Designing a minibinder for the transcriptional regulator GlvR

The target, from the HTH-type regulator GlvR of Thomasclavelia ramosa: MLINQLDDEIIKNLSQSELYILHYVYDHPDEVIDMSIQELAKAVAFSSATILRFCKKLNFSGFAEFKFALKQQNKEIANLKKPISSMDSITSLYDDID

The starting binder, 85 residues long: SEAKIEMLLEEIIEDLVEAMEIMRELAEGDFENAEGKIENIIILLNSAVEGIEEMMEEIEKIEDEEERERIIRRIIRRLRRRLLQ

Modelled complex:
């Protein structure tokens, strides 16, 4: 399940701290996958236990599983934004060049 | 401030209680994802230690020795009630 496609019921049950963490992850998806739980905790100014509880409320067993899901989501989004084969697009722009 | 000390104490207790609950699951033979459970226990215990350190810093800011002692005694009573039962 992609983190950006969370069930409305899960979102309703998040505390204010957990909503802040969610927004931070949404705004910094490539940074978070490279953070330890302690680094993320420091970045959002909450405890590592708060991060862990956030992960569990999103139905992950812990931070490692959450990061794996985020990493998969980042790959999915990157694939959707992958440029069309640049050679085909650029070639049509330069049709008049010998 | 005393409000910040109360907030920190509650967080410490929640961390320790949750860690003890996971340890109980393992002790009762629920070994599904045992490695993940142990990792979560470690995270909760480390978080509790950090909370204790921050709470001690807040207590040290209290200049009145009698007030400081009263707060420490309340902390100890709450810990005994929540964790040692």
């Amino acid at each position: 399940m992609l983190i950006n496609q969370l069930d409305d019921e899960i979102i309703k049950n998040l505390s204010q701290s957990e909503l802040y963490i969610l927004h931070y992850v949404y705004d910094h998806p490539d940074e978070v996958i490279d953070m330890s739980i302690q680094e993320l905790a420091k970045a959002v100014a909450f405890s590592s236990a708060t991060i862990l509880r956030f992960c569990k409320k999103l139905n992950f067993s812990g931070f490692a599983e959450f990061k794996f899901a985020l990493k998969q989501q980042n790959k999915e989004i990157a694939n959707l934004k992958k440029p069309i084969s640049s050679m085909d697009s650029i070639t049509s722009l330069y049709d008049d060049i010998d | 401030s005393e409000a910040k000390i109360e907030m920190l104490l509650e967080e410490i207790i929640e961390d320790l209680v949750e860690a003890m609950e996971i340890m109980r699951e393992l002790a009762e033979g629920d070994f599904e994802n045992a490695e993940g459970k142990i990792e979560n226990i470690i995270i909760l215990l480390n978080s509790a230690v950090e909370g204790i350190e921050e709470m001690m810093e807040e207590i040290e800011k209290i200049e009145d020795e009698e007030e400081r002692e009263r707060i420490i005694r309340r902390i100890i009573r709450r810990l005994r009630r929540r964790l040692l039962q």

The site on GlvR is mostly helical. It includes nonpolar Ile37, Ala49 and Leu52, positively charged Arg53 and Lys56, and the loop residues Ser47 and Ser61. Plausible as they may be, all the structures and binding effects described here are predictions, and none has been measured.

The binder's first helix initially supplies acidic residues: Glu14 makes a backbone hydrogen bond with target Arg53, Asp15 forms a salt bridge with that arginine, and Glu18 pairs with both Arg53 and Lys56. The second helix sets Asn40, Ile43, Leu44 and the binder's own Ser47 against the nonpolar patch. Every change is made in the binder, and each candidate is compared with the parent, the best design up to that point.

1. Q: What does glutamine in place of Glu14 do? A: The predicted effect is neutral, so the parent stays. Gln14 rests against target Arg53 without the earlier backbone hydrogen bond, and binder Glu18 loses its salt bridge to target Lys56. Those links may be worth little here, or the new contact may offset them.

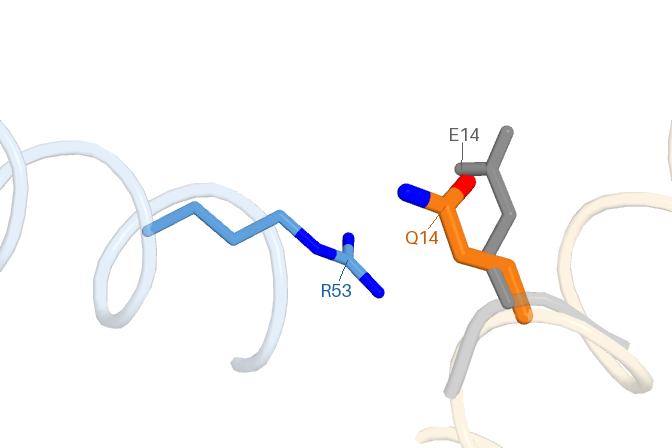
Glutamine in place of Glu14 beside target Arg53, with the old side chain gray, the new one orange and the target blue. Here and below, any dashes link polar atoms that lie close in one sampled model; the text follows the consensus of the predictions, so the two can differ.

2. Q: How does glutamine in place of Glu18 fare alongside phenylalanine in place of Asn40? A: The pair underperforms in silico, and the binder's placement becomes uncertain. Glutamine lacks the charge that pairs with target Arg53 and Lys56, while phenylalanine cannot supply Asn40's hydrogen bond to the backbone of target Ser61. Either loss could be responsible.

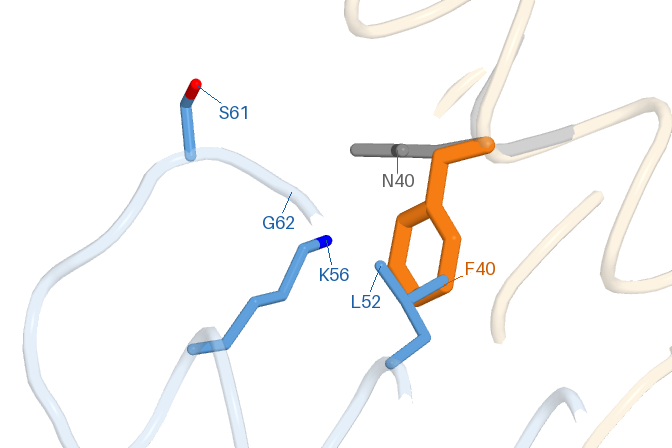
Phenylalanine in place of Asn40, overlaid on the parent's pose near target Leu52, Lys56, Ser61 and Gly62.

3. Q: What about leucine in place of Glu18? A: The predicted effect is negative. No reliable binding position emerges once a hydrocarbon replaces the carboxylate facing target Arg53 and Lys56. Since this is the only change, it suggests that these basic residues need an acidic partner here.

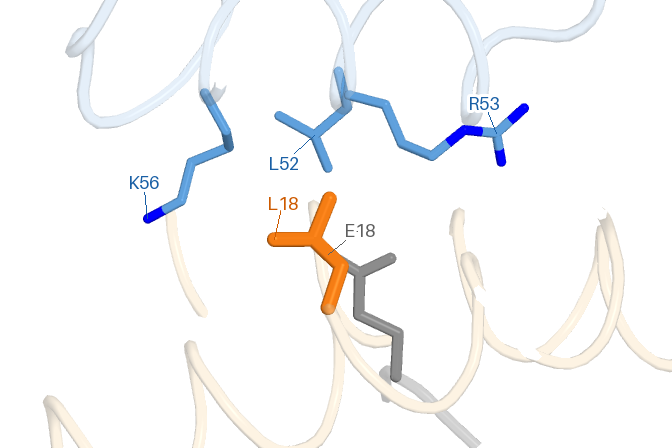
Leucine in place of Glu18, with target Leu52, Arg53 and Lys56.

4. Q: How does the binder respond to leucine in place of Asn40? A: It underperforms in silico, and its docking is left in doubt. In the parent, Asn40 both lies against target Leu52 and hydrogen-bonds to the Ser61 backbone. Leucine is similar in size but has no polar group, so the hydrogen bond probably matters.

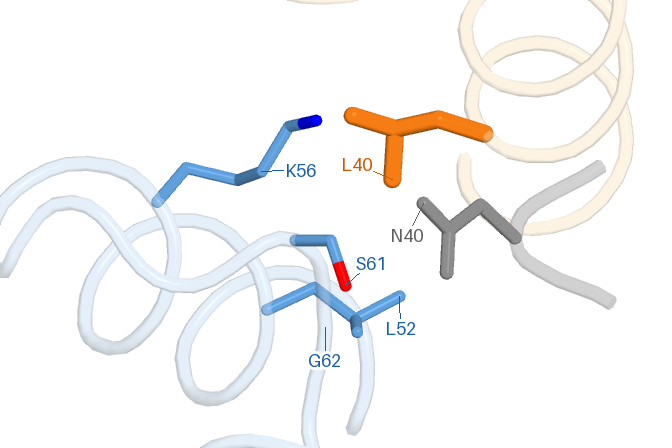
Leucine in place of Asn40, with target Leu52, Lys56, Ser61 and Gly62.

5. Q: What follows from arginine in place of Glu18 and asparagine in place of binder Ser47? A: Together they have a negative predicted effect, with no dependable model of the complex. Arginine would bring positive charge toward target Arg53 and Lys56, and asparagine may crowd target Ala49, where the smaller serine sits. Their separate costs are unknown.

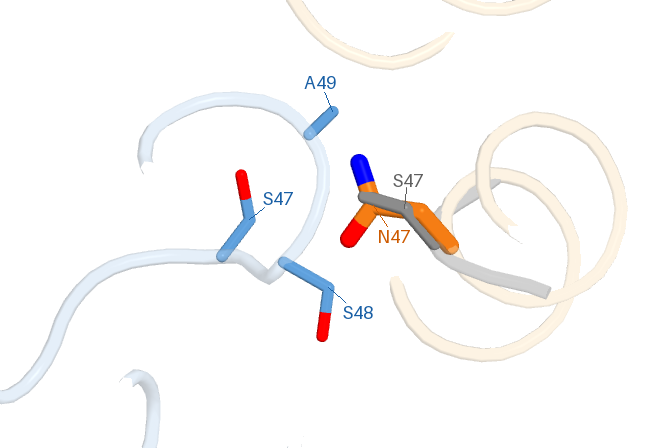
Asparagine in place of binder Ser47, overlaid on the parent's pose near target Ser47, Ser48 and Ala49.

6. Q: What happens with tryptophan in place of Glu14? A: This candidate underperforms in silico and has no well-defined position on the target. Glutamine also removes the charge without a net penalty, so the likelier difficulty is fitting a large ring system where Glu14 meets target Arg53.

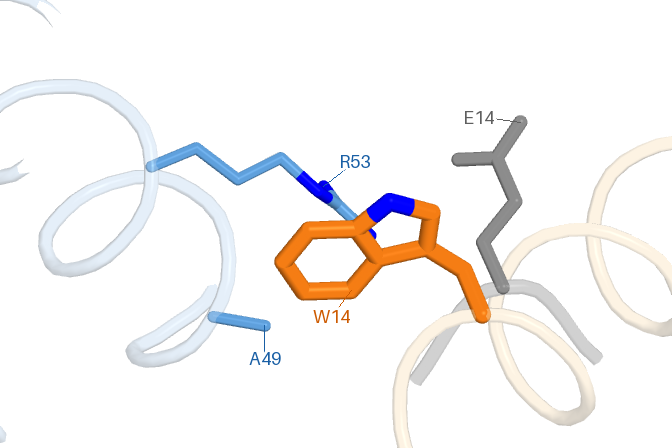
Tryptophan in place of Glu14, with target Ala49 and Arg53.

7. Q: How do tyrosine in place of Glu18 and arginine in place of Leu44 combine? A: Their predicted effect is negative, and the binding arrangement is unresolved. Tyrosine cannot replace the salt bridges to target Arg53 and Lys56. Arginine puts a charge where Leu44 covers nonpolar target Ala49 and Leu52. Both look unfavorable, though neither is tested alone.

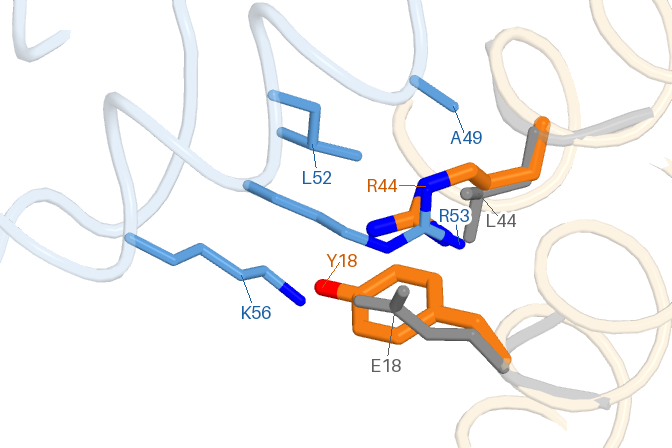
Arginine in place of Leu44 and tyrosine in place of Glu18, overlaid on the parent's pose near target Ala49, Leu52, Arg53 and Lys56.

8. Q: What comes of tyrosine in place of Asn40 with valine in place of Leu44? A: The combination underperforms in silico and cannot be placed with confidence. Tyrosine's hydroxyl probably lies too far out to reproduce asparagine's bond to target Ser61, and the shorter valine may reach target Ala49 and Leu52 less well. Either could explain the result.

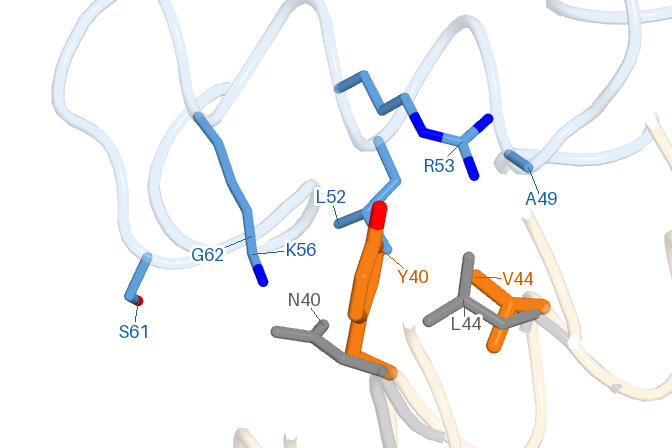
Tyrosine in place of Asn40 and valine in place of Leu44, overlaid on the parent's pose near target Ala49, Leu52, Arg53 and Ser61.

9. Q: What is the result of threonine in place of Asp15 and lysine in place of Asn33? A: The predicted effect is positive, and this candidate becomes the parent. Thr15 hydrogen-bonds to target Arg53 where aspartate formed a salt bridge. Binder Glu11 now pairs with that arginine, while Glu18 lets go of target Lys56. In the binder's loop, Lys33 keeps a faint contact with target Ser61 and also brushes the oppositely charged Glu65. The gain could come from either change.

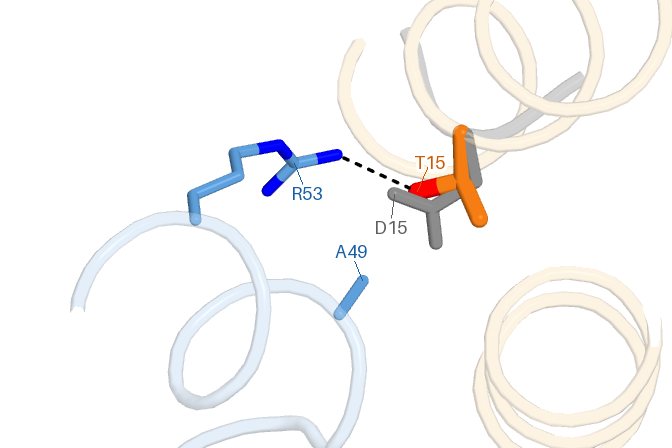
Threonine in place of Asp15, with target Ala49 and Arg53.

10. Q: How does arginine in place of Ile43 perform? A: It underperforms in silico by a wide margin, leaving no trustworthy docked position. Ile43 nestles among target Ile37, Ser48 and Leu52. A long, charged side chain probably fits this largely nonpolar surface poorly and is costly to shield from water.

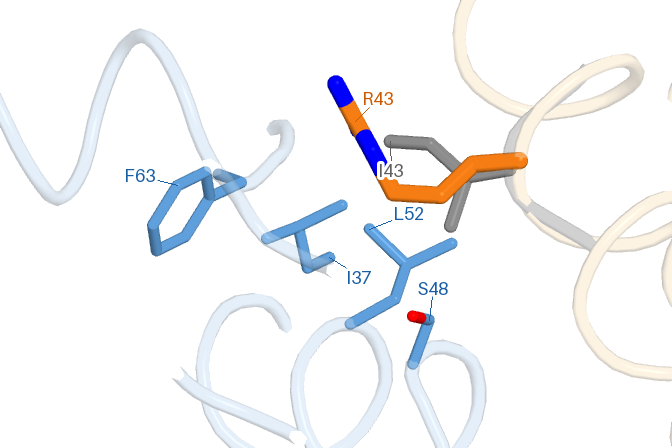
Arginine in place of Ile43, overlaid on the parent's pose near target Ile37, Ser48, Leu52 and Phe63.

11. Q: What does glutamine in place of Glu14 do in the current parent? A: Here it outperforms in silico and is carried forward. Both side chains only graze target Arg53, so the contacts do not explain the gain. The same change makes no difference in the starting binder, which suggests that its value depends on the surrounding sequence.

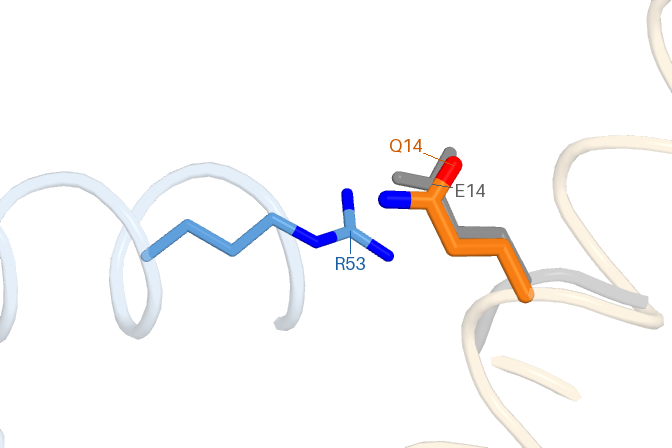
Glutamine in place of Glu14, with target Arg53.

12. Q: What about lysine in place of Glu39? A: The predicted effect is strongly negative. Glu39 only skims target Ala64, and lysine makes no lasting contact with the target. So small a loss does not account for the drop, although reversing the charge might disturb the binder's helix or its broader attraction to a basic site.

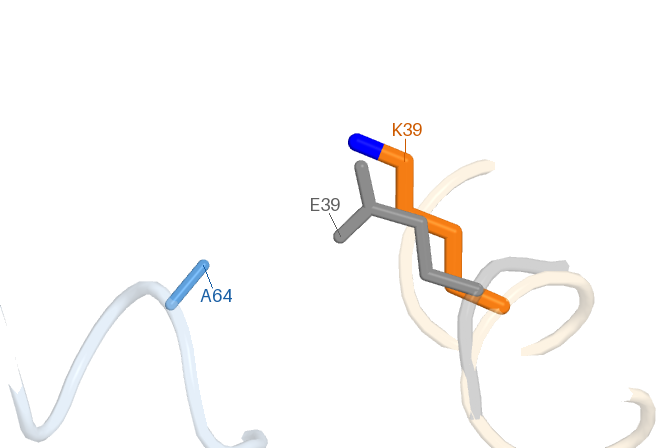
Lysine in place of Glu39, with target Ala64.

13. Q: How does aspartate in place of Glu11 fare with arginine in place of Glu69? A: The pair outperforms in silico, and both changes enter the parent. Asp11 retains the salt bridge to target Arg53 and adds a hydrogen bond to target Ser47. Binder Gln14 settles against Arg53, Thr15 meets target Ala49, and binder Ser47 hydrogen-bonds to the backbone of target Ser48, though a salt bridge from binder Lys33 to target Glu65 is lost. The shorter acid may allow a closer fit. Position 69, in the third helix, has no persistent target contact before or after, but an indirect contribution remains possible.

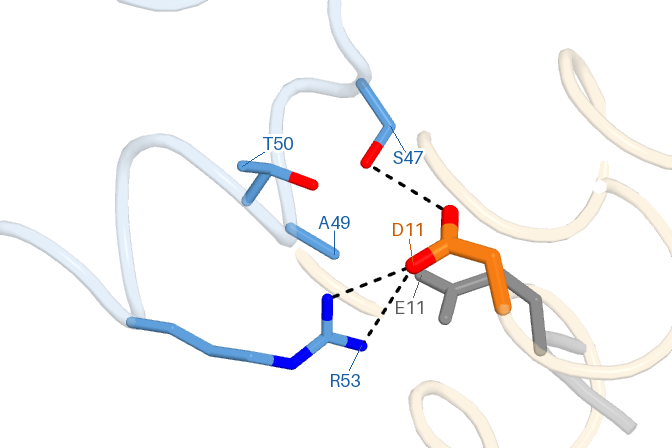
Aspartate in place of Glu11, with target Ser47, Ala49, Thr50 and Arg53.

14. Q: What happens with aspartate in place of Glu18? A: The predicted effect is negative. Asp18 keeps the salt bridge to target Arg53 but no longer lies snugly against it. Binder Ser47 loses its bond to target Ser48, while binder Lys33 regains its pairing with target Glu65. Glutamate's length therefore seems to matter along with its charge.

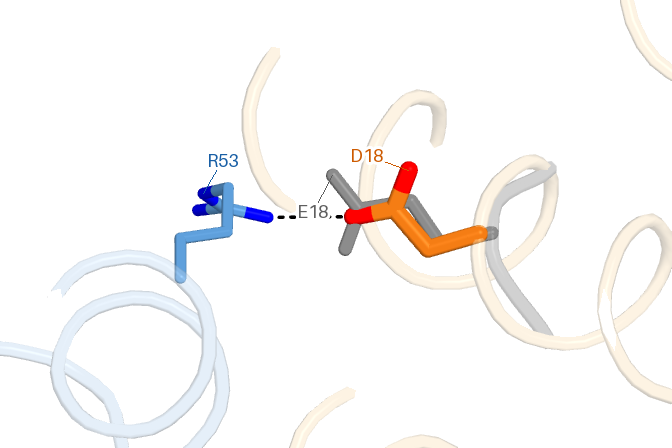
Aspartate in place of Glu18, with target Arg53.

15. Q: What does alanine in place of Gly36 do? A: It outperforms in silico, giving a new parent. Glycine makes no regular contact with the target, whereas the added methyl group lightly touches target Ser61. Alanine also favors helices more than glycine does, so it may steady the second helix a turn before Asn40.

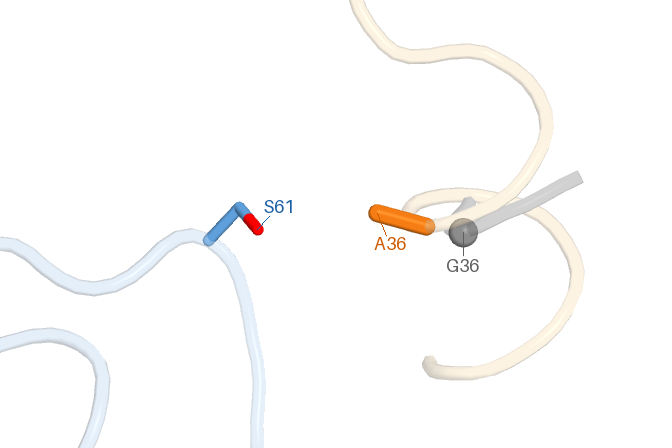
Alanine in place of Gly36, with target Ser61.

16. Q: What follows from tryptophan in place of Glu18 and phenylalanine in place of Glu50? A: The predicted effect is sharply negative, and the complex cannot be modelled reliably. Tryptophan removes the acid that pairs with target Arg53, while phenylalanine adds bulk where Glu50 just reaches target Gln38. The result agrees with the other changes at position 18, but phenylalanine may share the blame.

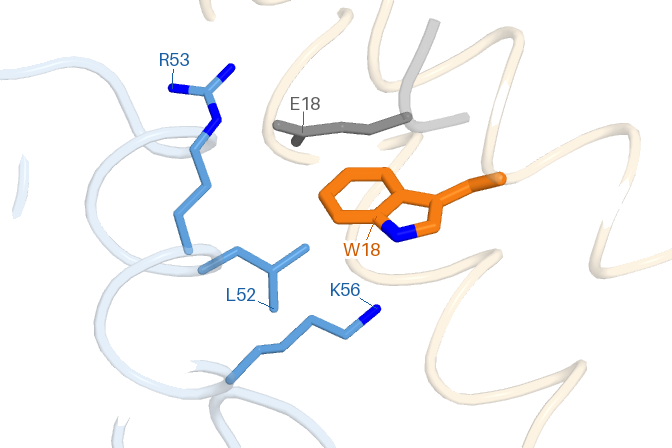
Tryptophan in place of Glu18, overlaid on the parent's pose near target Leu52, Arg53 and Lys56.

17. Q: How do glutamate in place of Gln14 and valine in place of Asn40 fare together? A: They underperform heavily in silico, with no clear placement on the target. Glutamate undoes an earlier gain at a position that now rests against target Arg53. Valine, poorly suited to helices, cannot make asparagine's hydrogen bond to target Ser61. Both may contribute.

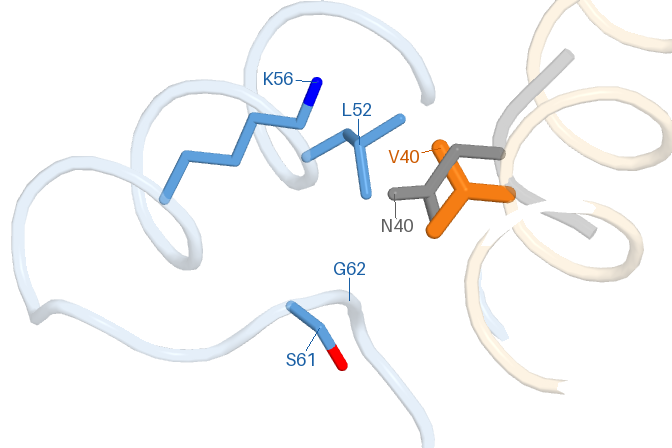
Valine in place of Asn40, with target Leu52, Lys56, Ser61 and Gly62.

The best design overall is candidate 15, which carries Asp11, Gln14, Thr15, Lys33, Ala36 and Arg69. It far outperforms the starting binder in silico, and its interface is predicted with confidence.

Its sequence is: SEAKIEMLLEDIIQTLVEAMEIMRELAEGDFEKAEAKIENIIILLNSAVEGIEEMMEEIEKIEDEEERRRIIRRIIRRLRRRLLQ

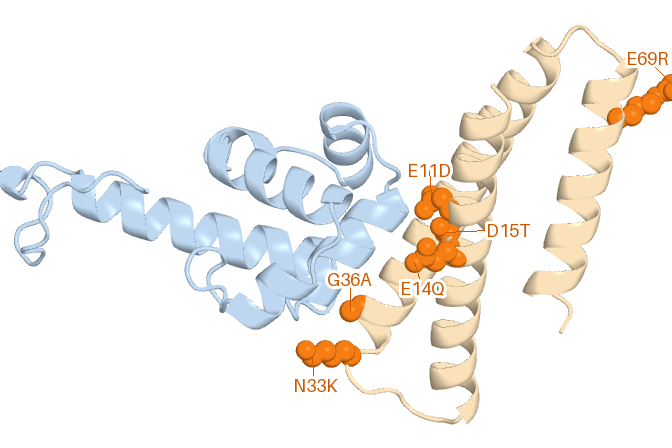
The whole final complex, with the target pale blue, the binder pale orange and the side chains that differ from the start shown as orange spheres.

What does GlvR want from a binder? The predictions favor a first helix that surrounds target Arg53 with acidic and neutral polar side chains. Glu18 supplies both charge and reach, Asp11 bridges Arg53 and target Ser47, Gln14 lies against the arginine, and Thr15 hydrogen-bonds to it while touching target Ala49. A salt bridge to target Lys56 appears dispensable.

On the second helix, they favor nonpolar Ile43 against target Ile37 and Ser48, and Leu44 over Ala49 and Leu52. Asn40 and the binder's small Ser47 flank these, hydrogen-bonding to the target backbone at Ser61 and Ala49 respectively, and alanine is preferred to glycine at 36. The predictions argue against shortening or neutralizing Glu18, a nonpolar residue at 40, a bulky ring at 14, and positive charge at 39 or 43.